The target is a GFA family protein from Halomonas sp.

Target sequence: MTESSTPQTAEGGCFCSAVRYRIIGPPLLSIICHCNTCRRTSSAPSVGWLTVNRGCFELLGDPLQQFTSSPGVERTFCAKCGSPITYVSTDDPDTVDITTLSLDHPELFPPSREMWLEHRVPWESSNKSLRQYPRDSSDGPYHGT

Starting minibinder sequence: GVLANFPALMRRIRVGLTTEEIRRLKQQLKDEGMLETEIGKAILFAAQQRHALNRMARNHNDQ

Modelled complex:
């Protein structure tokens, strides 16, 4: 029997393996983001993101290099090979977003939503089986200013 | 306790709690001996998940 109810770890890292990390337990959220900033900072039509609590994310290898993409937001990457790895925001200092495709087994973390579809390049398909958002979550007002 | 006002709590969670509100919810669950229960874990997870969704979608596109 290999199915366990206890939290499991997953590992990932950059293309060159200098950056390695581990996550613990289930992620809070798995999404695909089509926004302009994600497209340009990763040079990709969209980026998969996995959100975990900060205490559930651990660097194991080289430190990440970072840049500020907007006030309060830092995006990180491998200094040697450029692979984007994390996104953090001062609006939620208790979580970290991790590029899903930097995980060793990204197939285990299917996204549940697609965000910012109004920024999708016209030649990129979306997955209609996912909950679709033209921009952000429009399910109600956000009060956590 | 937390379960006494459960429908109102879940409505606020679906709108989105702030980071401070989530920290207070976690502490309240702990104080009531619920933090390690399945229902307490589910409540906290739902709050954290909605907050992350609201923040991630808004902040990933930094104008």
């Amino acid at each position: 029997m290999t199915e366990s109810s206890t939290p499991q770890t997953a590992e990932g890292g950059c293309f060159c393996s200098a950056v390695r990390y581990r996550i613990i337990g289930p992620p809070l959220l798995s999404i695909i983001c089509h926004c302009n900033t994600c497209r340009r900072t990763s040079s990709a039509p969209s980026v998969g993101w996995l959100t975990v609590n900060r205490g559930c994310f651990e660097l194991l290898g080289d430190p990440l290099q970072q840049f500020t993409s907007s006030p309060g937001v830092e995006r990180t990457f491998c200094a040697k090979c450029g692979s984007p790895i994390t996104y953090v925001s001062t609006d939620d200092p208790d979580t970290v977003d991790i590029t899903t495709l930097s995980l060793d087994h990204p197939e285990l973390f299917p996204p549940s939503r697609e965000m910012w579809l109004e920024h999708r390049v016209p030649w990129e398909s979306s997955n209609k089986s996912l909950r679709q958002y033209p921009r952000d979550s429009s399910d109600g007002p956000y009060h956590g200013t | 306790g937390v379960l006494a006002n459960f429908p109102a709590l879940m409505r606020r969670i679906r709108v989105g709690l702030t980071t401070e509100e989530i920290r207070r919810l976690k502490q309240q669950l702990k104080d009531e001996g619920m933090l390690e229960t399945e229902i307490g874990k589910a409540i906290l997870f739902a709050a954290q998940q909605r907050h992350a969704l609201n923040r991630m979608a808004r902040n990933h596109n930094d104008q």

All structures and binding effects described here are computed predictions; none has been measured.

The first variant combines Q48K, L53I, M56F and H60N, which push predicted binding downward. In the starting binder, Gln48 rests on target Leu28, Leu53 and Met56 cover a patch including target Leu29, Ile31 and Met115, and His60 lies against target Trp49 and Tyr87 while hydrogen bonding to Asp97. The variant yields no reliable pose, so the loss cannot be traced to one contact. The starting design remains the parent sequence.

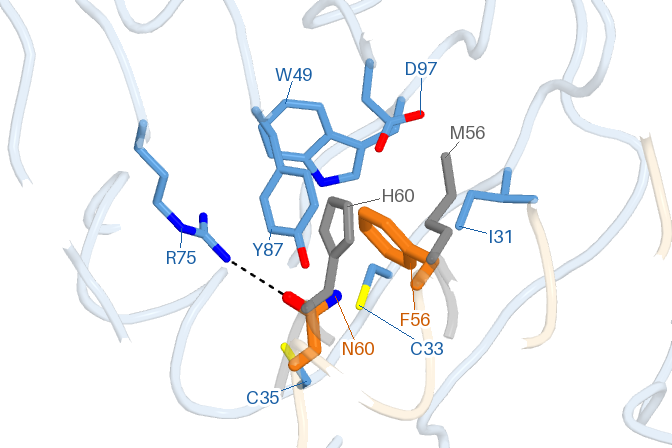
H60N and M56F near target Ile31, Trp49, Tyr87 and Asp97, with old side chains in gray, new ones in orange and target residues in blue. Dashes in these pictures mark polar contacts in a single prediction; the description keeps to bonds found in a majority of the models.

Taken alone, the L17I variant is predicted to bind about as tightly as the parent sequence. Binder Leu17 sits in a loop with no lasting target contact, which may be why rearranging its branches matters little, although the variant's placement is uncertain. Leu17 stays.

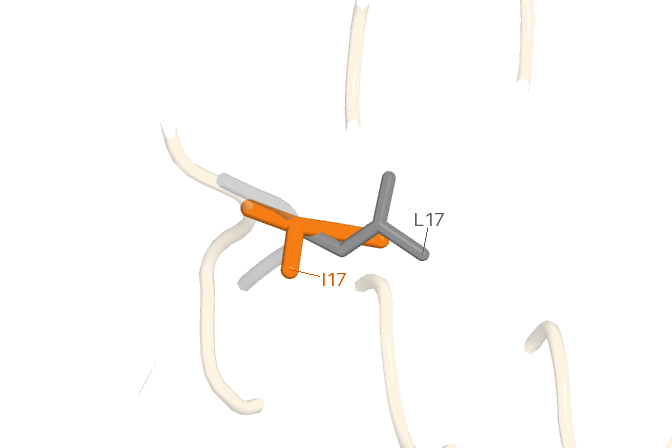
L17I, with no target residue near enough to be drawn.

The V15A variant is no different from the parent sequence in computed binding. Val15, in the binder's first helix, only grazes target Tyr142, and alanine makes no persistent contact. The two lost methyl groups appear to contribute little, and the mutation is not kept.

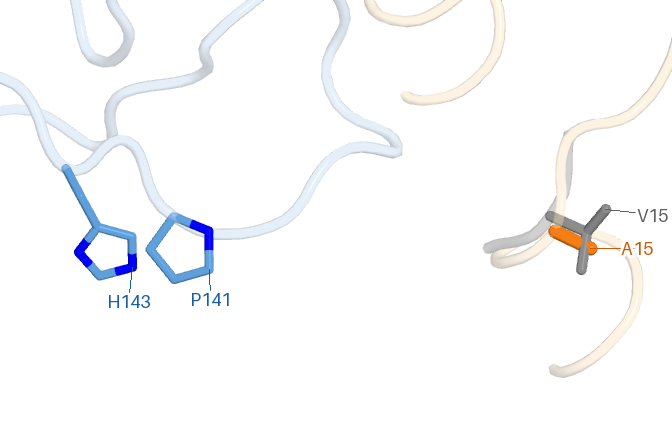
V15A with target Pro141 and His143.

If N59R and H60Y are engineered into the binder's C-terminal loop, the target is expected to find it a tighter partner. Asn59 touched target Tyr87 and hydrogen bonded to Ser89; the longer, positive Arg59 forms salt bridges with target Asp92 and Asp97 and hydrogen bonds to Thr51 and Thr95. Tyr60 retains the histidine's contacts with target Cys38, Trp49, Arg75, Tyr87 and Asp97, and also reaches Ile31 and Cys33.

The binder shifts, so that its Gln48 gains a hydrogen bond to target Asn53 while its His51 leaves target Asp92. Better charge pairing and a more fully occupied pocket are both plausible causes, and their shares cannot be separated. Both mutations enter the parent sequence.

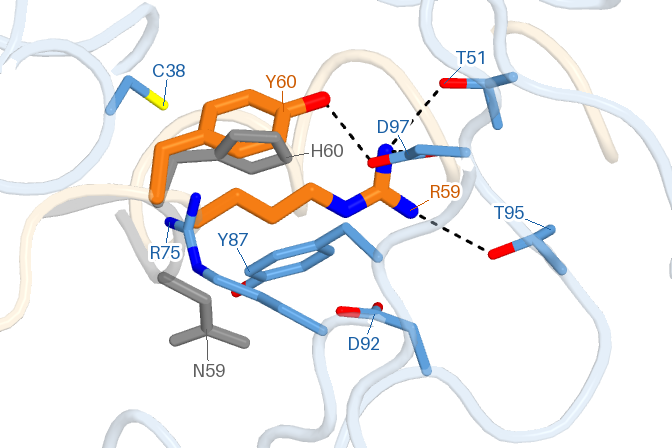
H60Y and N59R among target Cys38, Thr51, Tyr87, Asp92 and Asp97.

With Q48A and A52H, predicted binding suffers badly. Both positions lie in the binder's third helix and rest against target Leu28. Alanine cannot make the glutamine's hydrogen bond to target Asn53, and histidine may be too bulky for the space Ala52 occupies. No dependable pose is available to check either idea, and the pair is dropped.

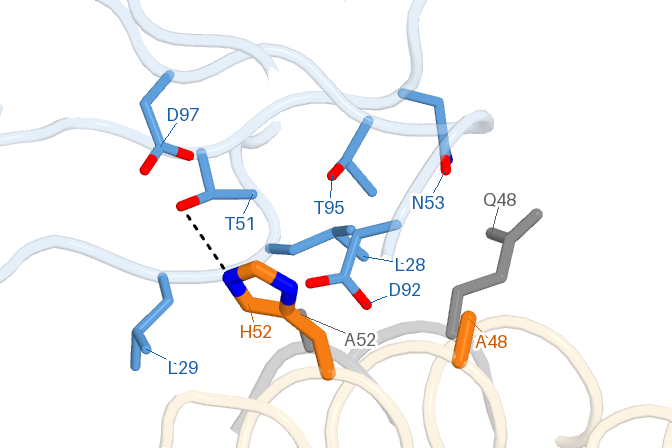
A52H and Q48A beside target Leu28, Leu29, Thr51 and Asn53.

Under F45R, R55K, R59H and Q63E, modelled affinity moves downward. Binder Phe45 covered target Pro26, Pro27 and Leu28, whereas arginine offers only a hydrogen bond to the Pro27 backbone. His59 lies against target Trp49 and Tyr87 but lacks the arginine's salt bridges. In the shifted pose, Lys55 pairs with target Asp97 in place of Asp91 and Asp92, and Glu63 picks up target Asn36. The new contacts apparently fail to repay the losses, and the parent sequence stands.

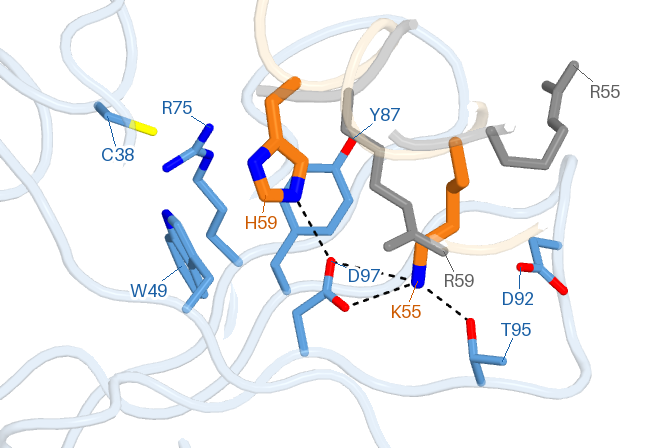
R59H and R55K with target Trp49, Tyr87, Asp92, Thr95 and Asp97.

Together, T19H, R55N, N61V and Q63D leave predicted binding basically where it was. His19, in the binder's second helix, gains a hydrogen bond to target Asp94, while Asn55 replaces salt bridges with a hydrogen bond to target Asp92. Val61 touches target Cys35 and Trp116 just as asparagine did, and binder position 63 stays free. The effects may be small or may cancel. None of these mutations is carried forward.

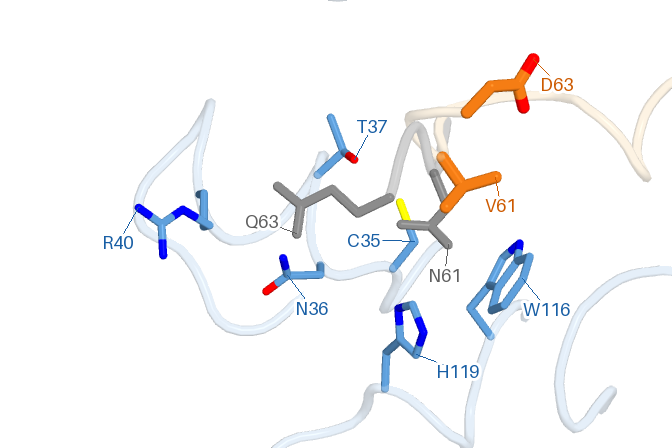
N61V and Q63D near target Cys35, Asn36, Thr37 and Trp116.

Taken as a whole, the F45R, Q48R, R55N and M56E variant is predicted to bind less tightly than the parent sequence. Binder Met56, just past the third helix, normally lies among target Leu29, Ile31 and Met115, a nonpolar setting likely to disfavor glutamate. The binder also gives up the Phe45 ring and the Arg55 charge. Without a trustworthy pose the cause stays open, and the set is discarded.

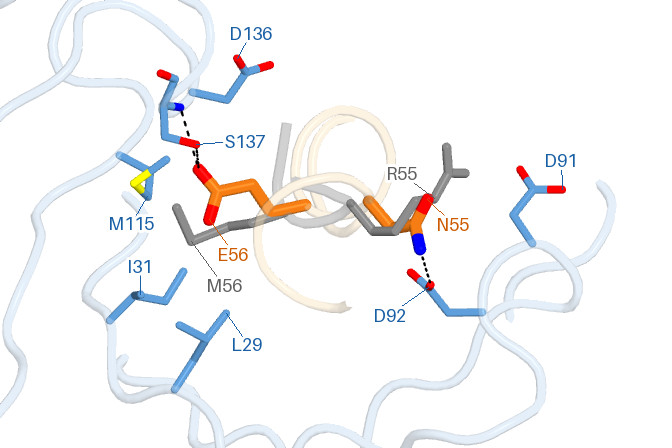
M56E and R55N with target Leu29, Ile31, Asp91, Asp92 and Met115.

The A46R, M56W, A57R and Y60H variant is computed to be a far weaker binder than the parent sequence. Binder Ala46 had no stable contact, but Met56 sat on the target's nonpolar patch and Ala57 against target Asp136 and Ser138. Larger side chains at 56 and 57 could crowd the loop, while histidine would fill less of the Tyr60 pocket. These are inferences, since the variant cannot be placed reliably. It is not kept.

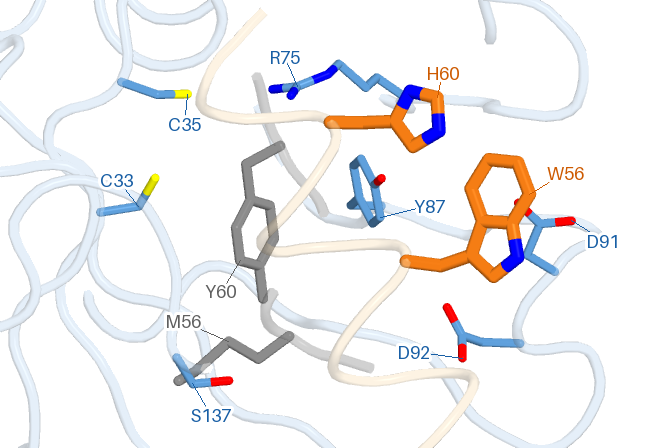
Y60H and M56W laid onto the parent sequence's pose, near target Cys33, Arg75, Tyr87 and Ser137.

If Q48L and Y60V are introduced, the binder is expected to become a much looser partner. Leucine cannot reproduce the hydrogen bond from Gln48 to target Asn53. Valine has neither the ring that Tyr60 sets against target Trp49 and Tyr87 nor a hydroxyl to offer Asp97. An underfilled pocket is a reasonable guess, though no convincing pose emerges. The parent sequence is unchanged.

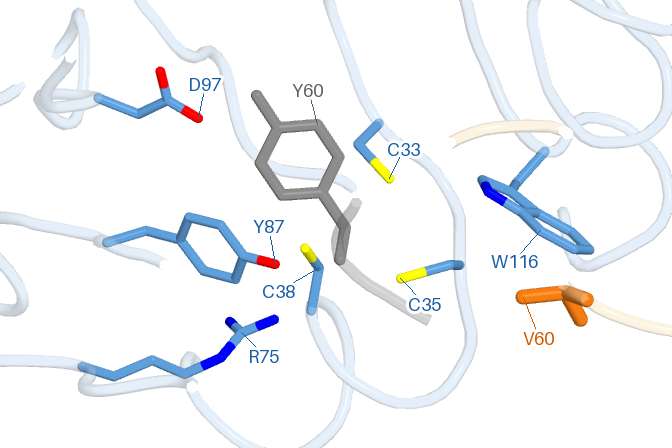
Y60V laid onto the parent sequence's pose, among target Cys33, Cys38, Tyr87 and Asp97.

With A57G, predicted binding improves greatly. Ala57 in the binder's loop leaned on target Asp136 and Ser138; glycine instead makes a backbone hydrogen bond to target Trp116. Nearby, binder Met56 leaves target Ile31 and gains Arg113 and Tyr133, and the backbone bond to target Ser137 passes from binder Leu53 to Asn54.

Glycine needs less room and tolerates more backbone angles, so it probably lets the loop settle more comfortably. The Trp116 bond is unlikely to be the whole reason, because Ala57 also made it in the starting design. A57G joins the parent sequence.

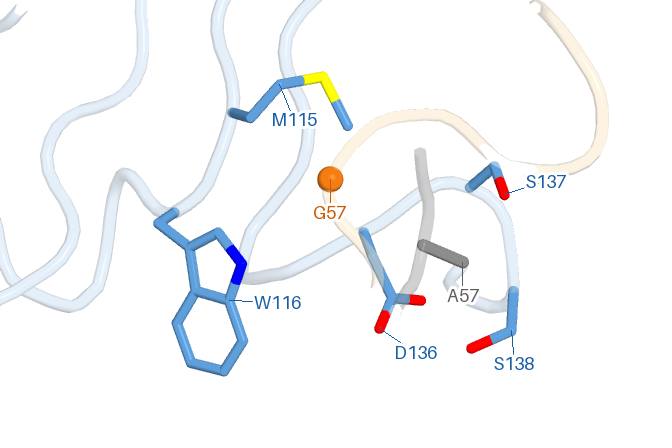
A57G beside target Met115, Trp116, Asp136, Ser137 and Ser138.

Under E38M, Q48M, R59K and D62Q, computed affinity falls. In the current parent sequence, binder Arg59 lies along target Val73 and Ser89, pairs with Asp91 and hydrogen bonds to the Pro71 backbone. Lysine preserves the salt bridge but loses Pro71 and Ser89. Met48 touches target Asn53 without hydrogen bonding, Gln62 loses target Ser70, and binder position 38 stays out of contact. Several small losses may add up, and the variant is set aside.

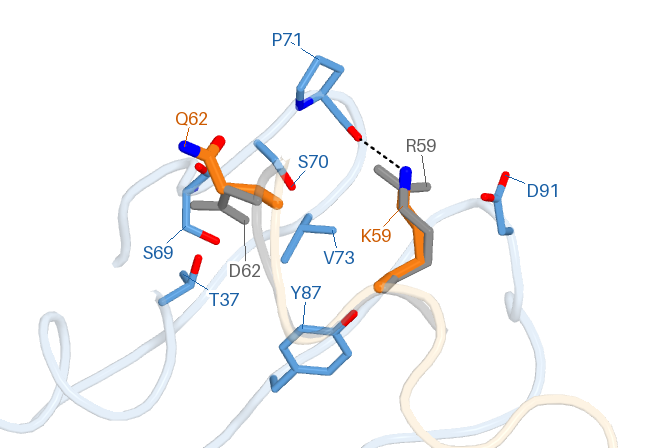
R59K and D62Q with target Thr37, Ser70, Pro71, Val73 and Asp91.

The combination E38P, G57A, R59D and Y60H pushes predicted binding sharply downward. Asp59 loses the salt bridge to target Asp91 and brings negative charge to an acidic region. His60 gives up target Ile31, Cys33 and Asp97. Ala57 reverses a favorable mutation, even though its backbone still bonds to target Trp116, and Pro38 could disturb the binder's third helix without touching the target. Any of these may contribute, and none is retained.

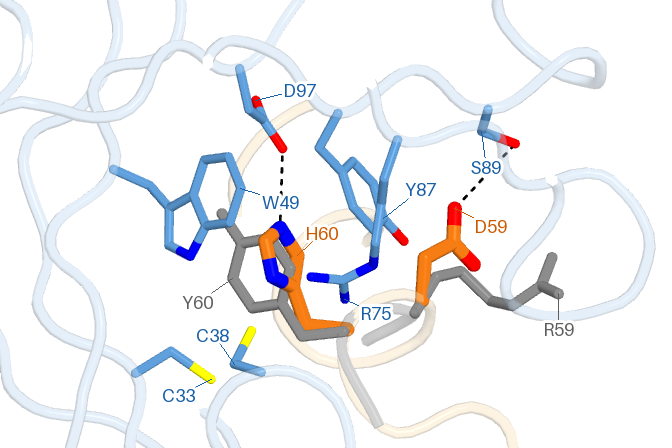
Y60H and R59D among target Cys33, Trp49, Tyr87, Ser89 and Asp97.

Taken alone, the R59L variant is predicted to bind far less tightly than the parent sequence. Leucine still lies against target Val73 and Asp91 and keeps the backbone bond to Tyr87, but the Asp91 salt bridge and Pro71 hydrogen bond disappear. Links from binder Arg23 to target Asp94 and from binder Arg58 to target Ser137 also go. This single mutation suggests that nonpolar contact cannot replace the charged, hydrogen-bonding tip. Arg59 stays.

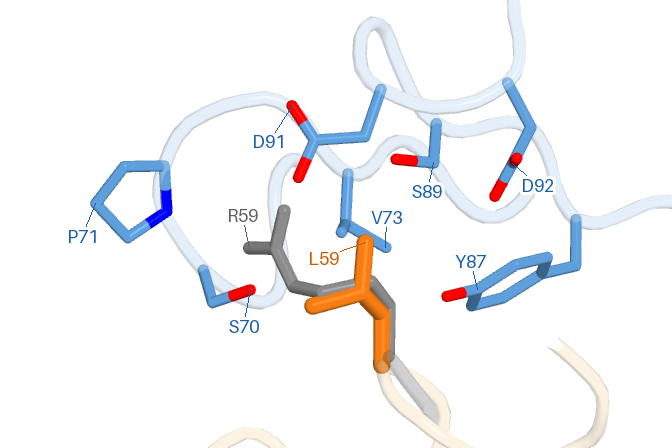
R59L with target Pro71, Val73, Tyr87, Ser89 and Asp91.

The E38Y, R55N, Y60R and D62N variant is modelled as a much weaker binder than the parent sequence. Arg60 forms a salt bridge with target Asp97 but loses Ile31, and burying a charge among aromatic and cysteine side chains may cost more than the pairing returns. Asn55 loses the salt bridge to target Asp92, although that mutation appeared earlier in a neutral combination. Asn62 keeps its backbone bond to target Thr37, and Tyr38 finds no steady partner. The variant is dropped.

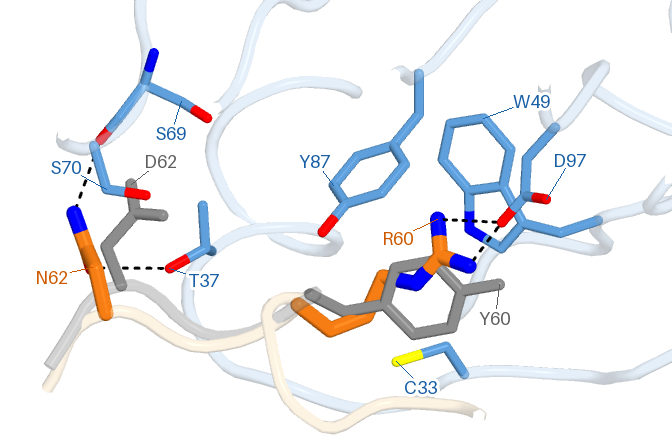
Y60R and D62N near target Thr37, Trp49, Ser70, Tyr87 and Asp97.

If T19S, N54H, R55Q and D62E are built in, the target is expected to find the binder a looser partner. Gln55 still touches target Asp92 but cannot form a salt bridge, and Ser19 only brushes target Pro93, where threonine sat snugly. His54 and Glu62 preserve their backbone bonds to target Ser137 and Thr37, respectively, though Glu62 no longer nestles against Thr37. No single cause is isolated, and the parent sequence holds.

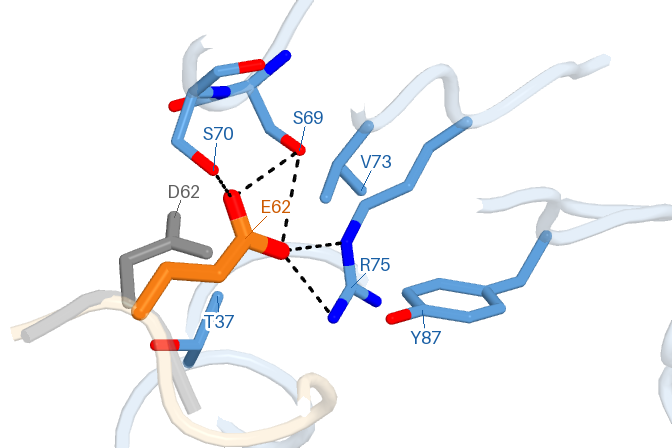
D62E beside target Thr37, Ser69, Ser70 and Arg75.

With F6K, K26E, F45H and Q48R, predicted binding improves. His45 keeps a ring against target Pro26 and Leu28 but loses Pro27. Arg48 lies along target Leu28 and Asn53 without the former hydrogen bond, and binder Ala52 moves from target Leu28 to Leu29. Positions 6 and 26, in the binder's first and second helices, have no lasting target contact before or after. The contacts do not explain the gain. All four mutations are carried forward.

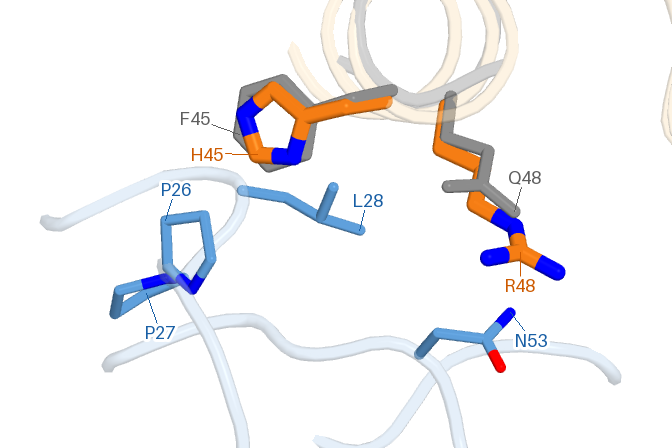
F45H and Q48R with target Pro26, Pro27, Leu28 and Asn53.

This last variant is the best design overall. It carries F6K, K26E, F45H, Q48R, A57G, N59R and H60Y, has a confidently modelled interface, and is predicted to bind far better than the starting design.

Final sequence: GVLANKPALMRRIRVGLTTEEIRRLEQQLKDEGMLETEIGKAILHAARQRHALNRMGRRYNDQ

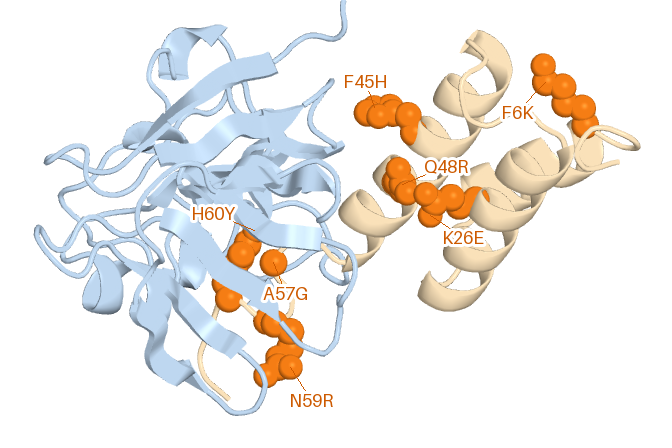
The final complex, with the target in pale blue, the binder in pale orange and side chains that differ from the start as orange spheres.

The predictions favor a binder that grips this target mainly through its C-terminal loop. The clearest evidence supports glycine at binder position 57, next to target Trp116, and arginine at 59, reaching target Asp91 and the Pro71 backbone. Tyrosine is favored at 60, where it fills the pocket around target Ile31, Trp49 and Tyr87 and bonds to Asp97, although it was never changed alone. Combined mutations also support a flexible, nonpolar Met56 against target Leu29 and Met115, and Asp62 beside target Thr37 and Ser70.

Along the binder's third helix, the favored pattern is a ring at 45, a long polar side chain at 48 and a small one at 52, all facing the target stretch from Pro26 to Leu29. Binder Arg55 pairs with target Asp92, though it seems more replaceable than Arg59. The predictions argue against adding a side chain at 57 or removing the positive charge at 59. With less certainty, they also disfavor a smaller or charged residue at 60, an acidic or bulky aromatic one at 56, and extra bulk at 52.